# Side-chain substitutions in a nanobody designed against a SiaC family protein

The target is a SiaC family regulatory phosphoprotein domain-containing protein from Gammaproteobacteria.

Target sequence: MKFEKTQRTPLVELSPESCLIKGECYPENIAEWSGPVLESLKQTMVEADSEFKVDIELYYFNSSSAKFLFDFFEFLEGSSEEGKKIRINWRYRAEDDTMQEAGEDFQEDITACEFNLVIVEYPSEEQG

Starting nanobody, numbered sequentially along the chain: EVQLVESGGGLVQAGGSLRLSCVASGITDRLKFMAWYRQPPGNERDWVATIFSGITEYADSVKGRFTVSRDNAKNTLYLQMNSLEPEDTATYYCWDYFRDIWGQGTLVTVSS

Predicted starting complex, target first:
């Protein structure tokens, strides 16, 4: 399942093995955007094997999108408590203190999933 | 067991500045998703600002004049209020989104 990147929403790619969220997230209505995304994640998790990898690489998000991320992680925590082995990689650029701090704050709350803070480097070209 | 206590309110002349504090006690983890609200005399509580980590949002009426921040080492939320106007007169409350708890408030009076 794939949710294409827009100006205000990230790329989301889902498979029985993994989830990727990449880009920026500041839609005018987070519930309208995130509802279908969360539903697709729930359906995918039913079909997933015992292991599931999540890669999150956001360059910006607003406070309403933080609410989506909390719901997203709460679902993953519940799935892990039910027996899935879930690994979350919070990927951020080394100079991005804001995304580093956000990742640290999420990591503090997440106990059932493996949560890794991963520094990434890109060429000085645009990011997408 | 978790309590929020605001402080730093007082009387200030228009154009002045105040810094409000909200100290959390009974907590072992970081303050994460917090907000400031204010209640003008005889009115309902109005949203002022929200902070999650380093990500902030402001009501239009205070944007550019108020800054919310936090100090994780002290479990303290701050609201720096500059260029105060009489319309900013209110009791200011901090709010923890996930715990759904409020402080008792601190009164700010801006005189003309």
């Amino acid at each position: 399942m794939k949710f294409e990147k827009t100006q205000r929403t990230p790329l989301v790619e889902l498979s029985p093995e993994s989830c990727l969220i990449k880009g920026e997230c500041y839609p005018e209505n987070i519930a309208e955007w995130s509802g279908p995304v969360l539903e697709s994640l729930k359906q995918t998790m039913v079909e997933a094997d015992s292991e599931f990898k999540v890669d999150i690489e956001l360059y910006y998000f607003n406070s309403s999108s933080a609410k989506f991320l909390f719901d997203f992680f709460e679902f993953l925590e519940g799935s892990s408590e039910e027996g899935k082995k879930i690994r979350i990689n919070w990927r951020y650029r080394a100079e991005d203190d804001t995304m580093q701090e956000a990742g640290e704050d999420f990591q503090e709350d997440i106990t059932a999933c493996e949560f890794n803070l991963v520094i990434v480097e890109y060429p000085s070209e645009e990011q997408g | 067991e978790v309590q929020l206590v605001e402080s730093g309110g007082g009387l200030v002349q228009a154009g002045g500045s105040l810094r409000l504090s909200c100290v959390a006690s009974g907590i072992t983890d970081r303050l994460k998703f917090m907000a400031w609200y204010r209640q003008p005399p005889g009115n309902e509580r109005d949203w002022v600002a929200t902070i999650f980590s380093g990500i902030t949002e402001y009501a239009d009426s205070v944007k550019g004049r108020f800054t919310v921040s936090r100090d994780n080492a002290k479990n303290t939320l701050y609201l720096q209020m500059n260029s105060l106007e009489p319309e900013d007169t209110a009791t200011y409350y901090c709010w923890d989104y996930f715990r759904d708890i409020w402080g008792q408030g601190t009164l700010v009076t801006v005189s003309s």

All structures and outcomes described here come from computation, not from measurement.

## 1. Phe33Leu and Gly54Arg

The first step pairs Phe33Leu with Gly54Arg, and predicted binding improves on the starting design. In CDR1, Phe33 lies against target Ser63, Lys67 and Phe70, whereas leucine keeps only Lys67. In CDR2, Gly54 hardly reaches the target, but arginine extends along target Asp97, Thr98 and Glu101, forming a salt bridge with the last. A positive charge plausibly suits this acidic patch, although neither mutation is isolated. Both enter the baseline, the best design so far.

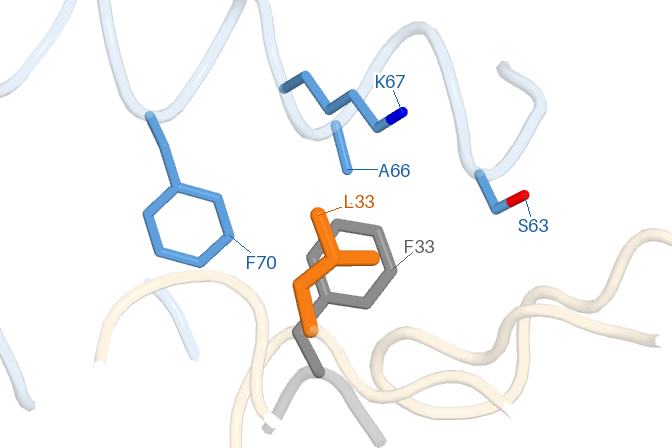
Phe33Leu beside target Ser63, Ala66, Lys67 and Phe70, with the old side chain gray, the new one orange and target residues blue. The close-ups each come from a single predicted structure, whose polar contacts are dashed; the description keeps to bonds found in a majority of the models.

## 2. Ser53Glu

The Ser53Glu variant is predicted to bind far less well than the baseline. Ser53, in CDR2, hydrogen-bonds to target Asp105, while the variant yields no reliable bound structure. Glutamate would put a negative charge near target Glu101 and Asp105, making repulsion a likely cause. Serine stays.

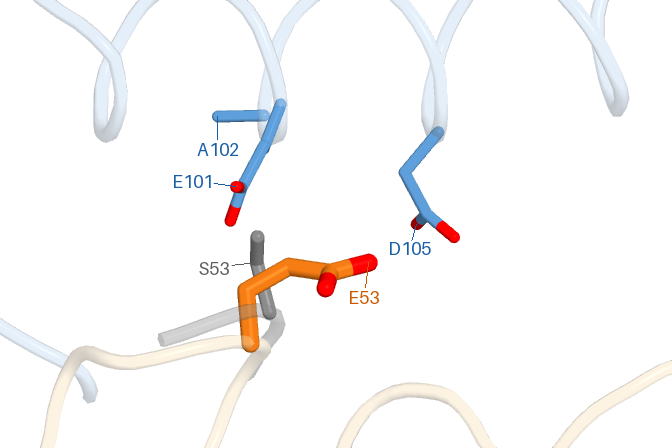
Ser53Glu near target Glu101, Ala102 and Asp105.

## 3. Arg54Asn and Tyr97Thr

If Arg54Asn and Tyr97Thr are introduced together, the baseline is expected to be roughly matched. Asparagine trades the arginine's packing and salt bridge for a hydrogen bond to target Glu101. In CDR3, threonine gives up the tyrosine's contact with target Lys67. Contacts appear elsewhere, including a salt bridge from binder Arg30 to target Asp109. The two mutations may be individually harmless or may offset each other, and neither is kept.

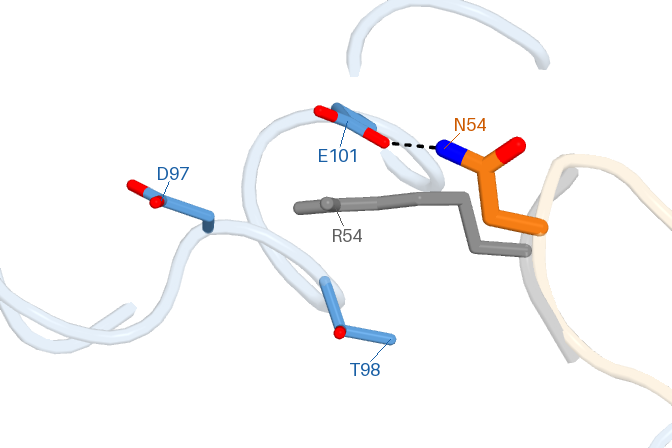
Arg54Asn near target Asp97, Thr98 and Glu101.

## 4. Glu57Tyr

Glu57Tyr counts as a large loss in predicted binding. Glu57, in CDR2, hydrogen-bonds to target Asn62 and Ser63 and to the backbone of Ser64. With tyrosine, the complex cannot be modelled with confidence. A bulky ring probably cannot replace a carboxylate among these closely spaced hydrogen-bond donors, and the baseline stands.

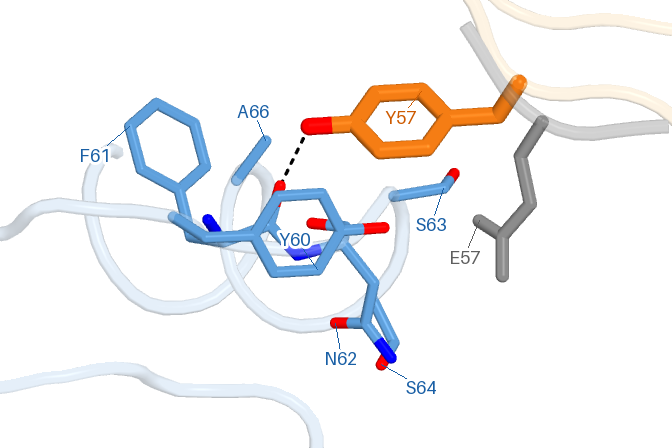
Glu57Tyr beside the target segment that includes Asn62, Ser63 and Ser64.

## 5. Thr50Asn and Phe52Tyr

The variant carrying Thr50Asn and Phe52Tyr, both in CDR2, underperforms the baseline in modelled binding. Thr50 rests on target Ser63, whereas asparagine only grazes that residue and its neighbours. Tyr52 retains the phenylalanine's partners, target Phe61, Ala66, Phe70, Ala102, Asp105 and Phe106, but brings a hydroxyl into a largely nonpolar pocket. Either looser packing or the cost of burying that hydroxyl could be responsible. Both mutations are dropped.

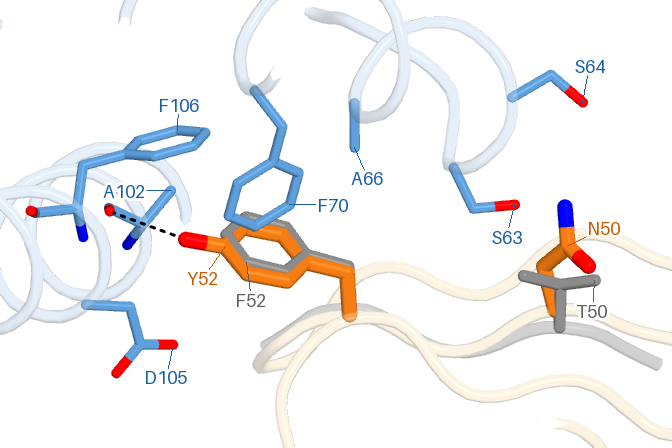
Thr50Asn and Phe52Tyr with target residues including Ser63, Ala66, Phe70 and Phe106.

## 6. Arg30His and Ile55Val

With Arg30His and Ile55Val in place, the baseline is expected to remain the better binder. Arg30, in CDR1, forms a salt bridge with target Asp105, hydrogen-bonds to the Glu104 backbone and lies along Glu108. Histidine, shorter and mostly uncharged, merely brushes Glu108. In CDR2, valine keeps the isoleucine's contacts with target Phe61 and Asn62 but loses Thr98. Both losses of reach may contribute, and the pair is discarded.

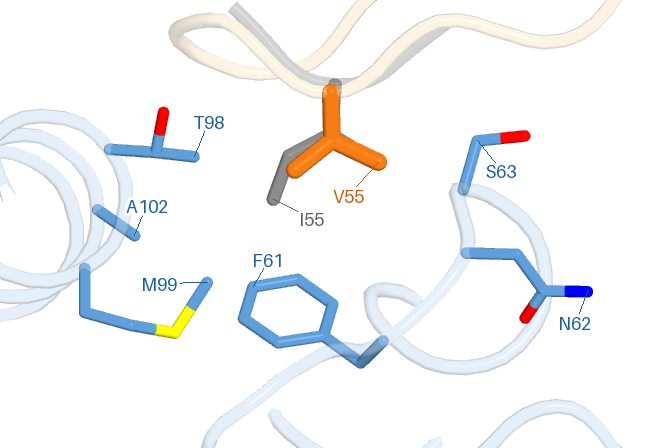
Ile55Val among target residues including Phe61, Asn62 and Thr98.

## 7. Ile55Arg

Ile55Arg amounts to a severe setback for predicted binding. Isoleucine fits against target Phe61, Asn62 and Thr98, and no dependable binding arrangement emerges with arginine. The site appears to need a compact hydrophobic group, which a long, charged side chain cannot supply. Isoleucine is retained.

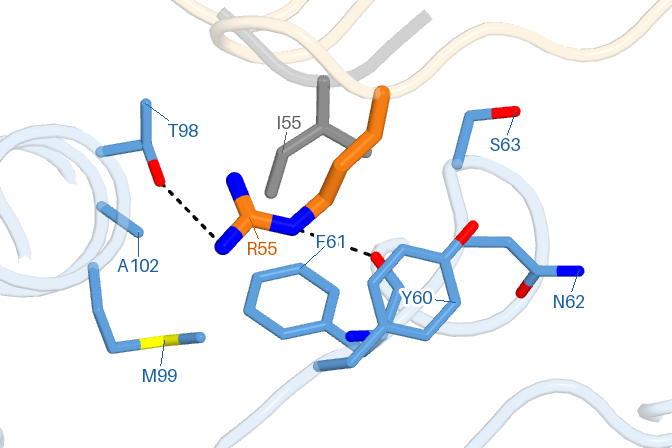
Ile55Arg among target residues including Phe61, Asn62, Thr98 and Met99.

## 8. Lys32Phe and Leu33Pro

The computed binding of the Lys32Phe and Leu33Pro variant falls short of the baseline. Lys32 lies against target Phe70 and forms a salt bridge with Asp109, but phenylalanine keeps only a marginal contact with Phe70. Proline shifts the contact at position 33 from target Lys67 to Phe70, and binder Arg30 loses its hold on target Asp105 and Glu108. Lost charge pairing, a proline-induced change in CDR1, or both could explain the decline. Neither mutation is kept.

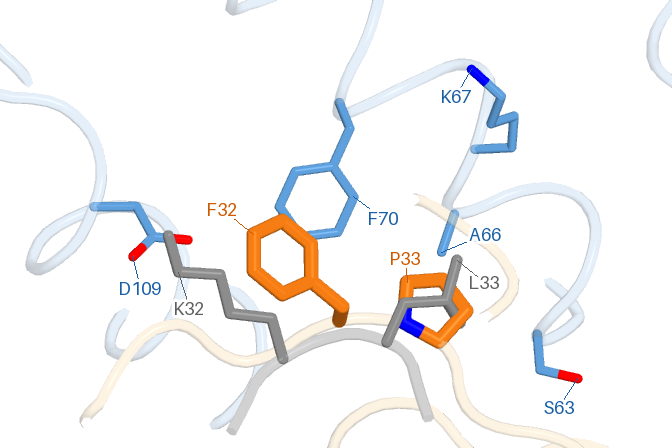
Lys32Phe and Leu33Pro near target residues including Lys67, Phe70 and Asp109.

## 9. Phe98Leu

If Phe98Leu is made, the baseline is predicted to be outperformed. Both side chains at this CDR3 position lie against target Phe70, so the contact does not require an aromatic ring. Meanwhile, binder Arg30 switches its salt bridge from target Asp105 to Asp109, and binder Asp29 no longer sits close to the like-charged Asp109. Leucine may let the loops settle more comfortably, though the contacts offer no clear explanation. It joins the baseline.

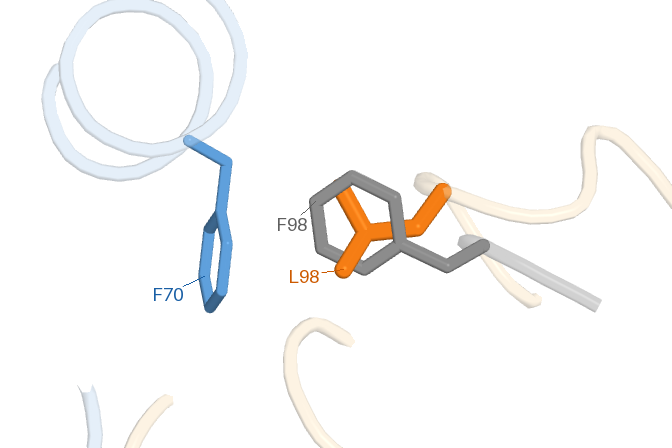
Phe98Leu against target Phe70.

## 10. Tyr97Thr

Tyr97Thr, now on its own, registers as a gain in predicted binding and is carried forward. Tyrosine contacts target Lys67, whereas threonine has no persistent partner, so local contacts do not account for the gain. Binder Arg30 recovers its salt bridge to target Asp105, although binder Asp29 again approaches target Asp109. The result suggests that Arg54Asn masked a benefit in step 3, but the baseline has since changed.

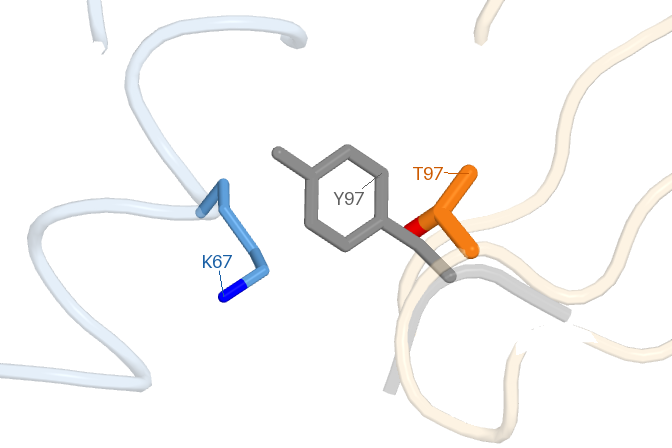
Tyr97Thr beside target Lys67.

## 11. Met34Val

The predicted binding of the Met34Val variant parallels that of the baseline. Neither side chain at this CDR1 position makes lasting contact with the target, which is consistent with the lack of effect. Nearby, target Glu108 gains a salt bridge with binder Lys32 and loses packing with binder Arg30. Methionine stays.

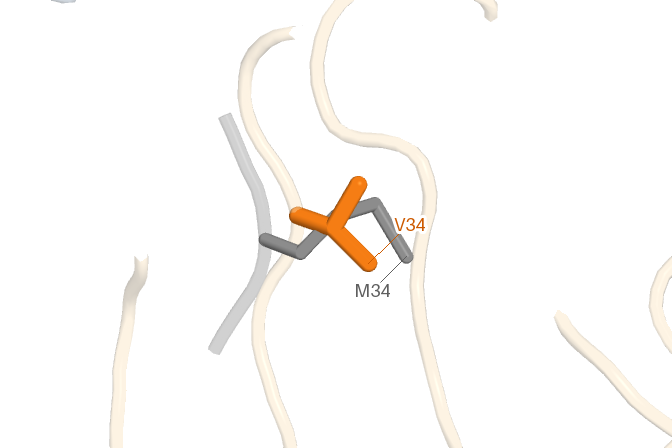
Met34Val, with no target residue close enough to be drawn.

## 12. Glu57Asp and Thr97Glu

When Glu57Asp and Thr97Glu are combined, the baseline is expected to be surpassed. Glu57 hydrogen-bonds to target Asn62 and Ser63. The shorter aspartate rests against both and directs its hydrogen bonds to the side chain and backbone of Ser63. Glu97 just reaches target Lys67, where the threonine has no steady contact. A snugger carboxylate at 57 and a complementary charge at 97 are both plausible contributors, and both mutations are adopted.

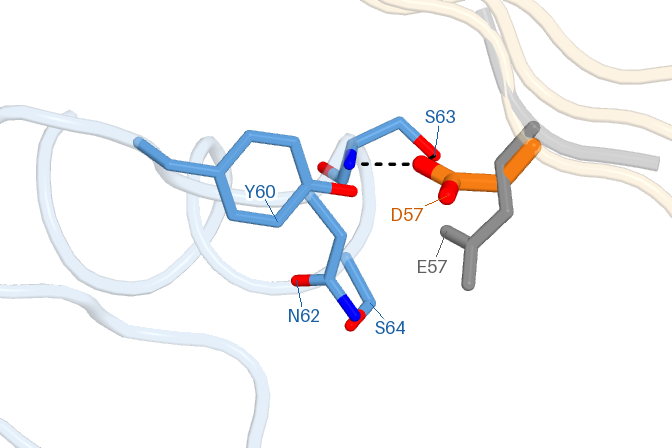
Glu57Asp beside target Tyr60, Asn62, Ser63 and Ser64.

## 13. Arg54His and Leu98Glu

Arg54His with Leu98Glu represents a steep drop in predicted binding. Histidine hydrogen-bonds to target Glu101 but lacks the arginine's salt bridge and its contact with target Thr98. Glu98 loses the leucine's packing on target Lys67 and sets a charge against the nonpolar ring of Phe70. The pair thus seems to weaken both an electrostatic and a hydrophobic contact, in unknown proportion, and it is rejected.

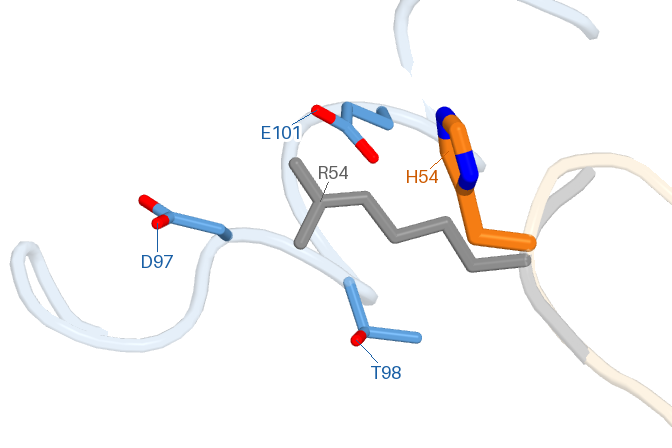
Arg54His near target Asp97, Thr98 and Glu101.

## 14. Arg54Gly and Glu97Tyr

The variant with Arg54Gly and Glu97Tyr, which restores two starting residues, trails the baseline in modelled binding. Glycine forfeits the contacts with target Thr98 and Glu101, while tyrosine lies more fully against target Lys67 than glutamate does. Step 10 already argues against that tyrosine, so the decline cannot be assigned to the missing arginine alone. The baseline is unchanged.

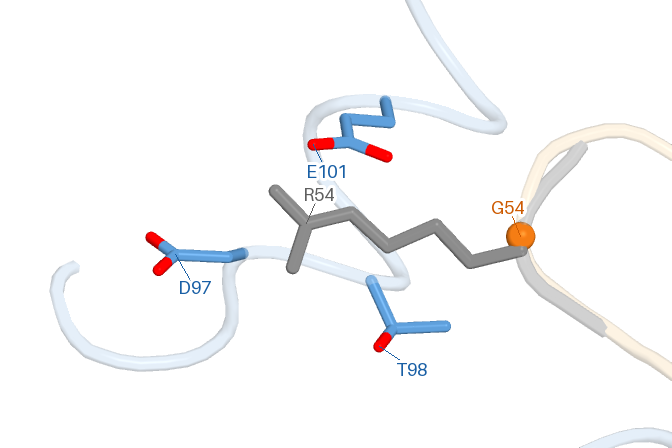
Arg54Gly near target Asp97, Thr98 and Glu101.

## 15. Ser53Leu and Thr56Ile

If Ser53Leu and Thr56Ile are added, predicted binding exceeds that of the baseline. In this background Ser53 only skims target Glu101, Ala102 and Asp105, whereas leucine packs against all three, and binder Phe52 relinquishes the latter two. Ile56, also in CDR2, lightly touches target Ser63, where threonine has no regular contact. Leucine may cover this helical surface without the repulsion suspected for glutamate, but its effect is not isolated. Both mutations are kept.

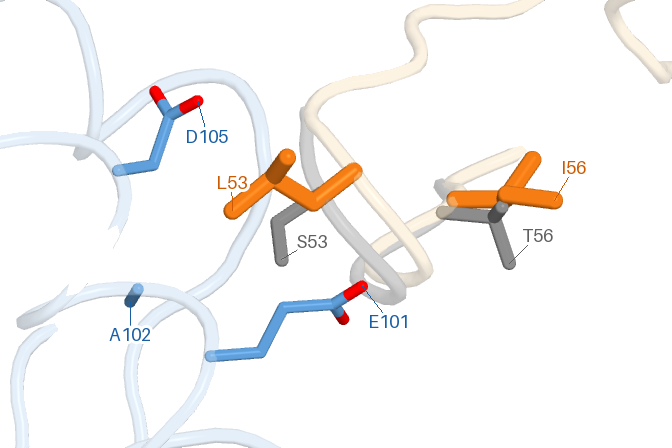
Ser53Leu and Thr56Ile, shown with target Glu101, Ala102 and Asp105.

## 16. Ile55Thr

Ile55Thr stands as a major loss in predicted binding. Isoleucine contacts target Phe61, Asn62, Ser63 and Thr98, and threonine holds none of them consistently. Binder Arg54 also slips off target Thr98, and binder Leu98 off target Lys67. Threonine is branched like isoleucine but smaller and polar, which suggests that this site depends on hydrophobic bulk. Isoleucine stays.

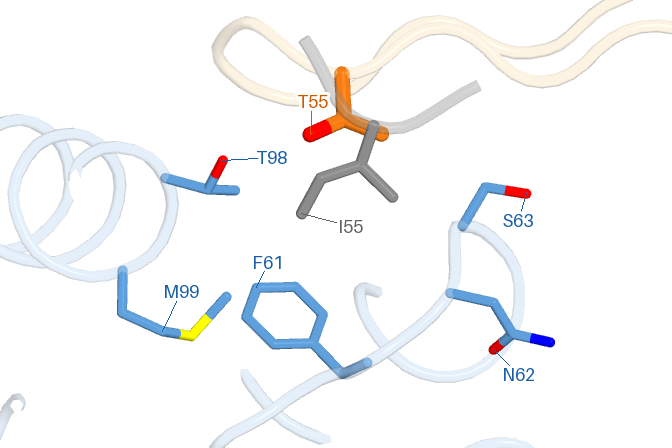
Ile55Thr among target Phe61, Asn62, Ser63, Thr98 and Met99.

## The resulting design

The best design is that of step 15, which carries Phe33Leu, Ser53Leu, Gly54Arg, Thr56Ile, Glu57Asp, Tyr97Glu and Phe98Leu. Its interface is modelled with confidence, and it is predicted to bind far better than the starting nanobody.

Final sequence: EVQLVESGGGLVQAGGSLRLSCVASGITDRLKLMAWYRQPPGNERDWVATIFLRIIDYADSVKGRFTVSRDNAKNTLYLQMNSLEPEDTATYYCWDELRDIWGQGTLVTVSS

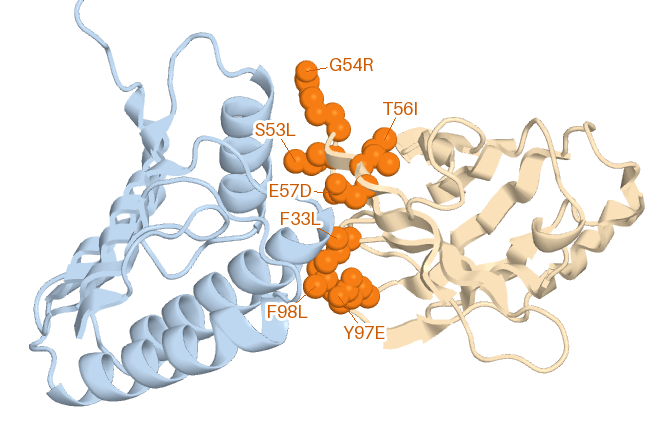
The final complex, with the target pale blue, the binder pale orange and side chains that differ from the start as orange spheres.

## What the target asks of a binder

The predictions favor a hydrophobic centre. Binder Phe52 sits among target Phe61, Ala66, Phe70 and Phe106, and Ile55 lies between target Phe61 and Thr98. Leucines at 33 and 98 cover target Lys67 and, respectively, Ala66 and Phe70, while Leu53 lies over target Ala102 and its acidic neighbours.

Around this centre, the favored designs match the target's polar groups. Binder Arg30 pairs with target Asp105, Glu108 and Asp109, Lys32 with Asp109, and Arg54 with Glu101. Target Ser63 is held by binder Thr50 and a carboxylate at 57. Position 97 does better with threonine than tyrosine, and accepts glutamate beside target Lys67.

The clearest things to avoid, by prediction, are glutamate at 53, arginine or threonine at 55, and tyrosine at 57, each very costly on its own. Evidence from paired mutations also cautions, less firmly, against removing the positive charges at 30, 32 and 54, shortening Ile55, or placing polar groups at 52 and 98.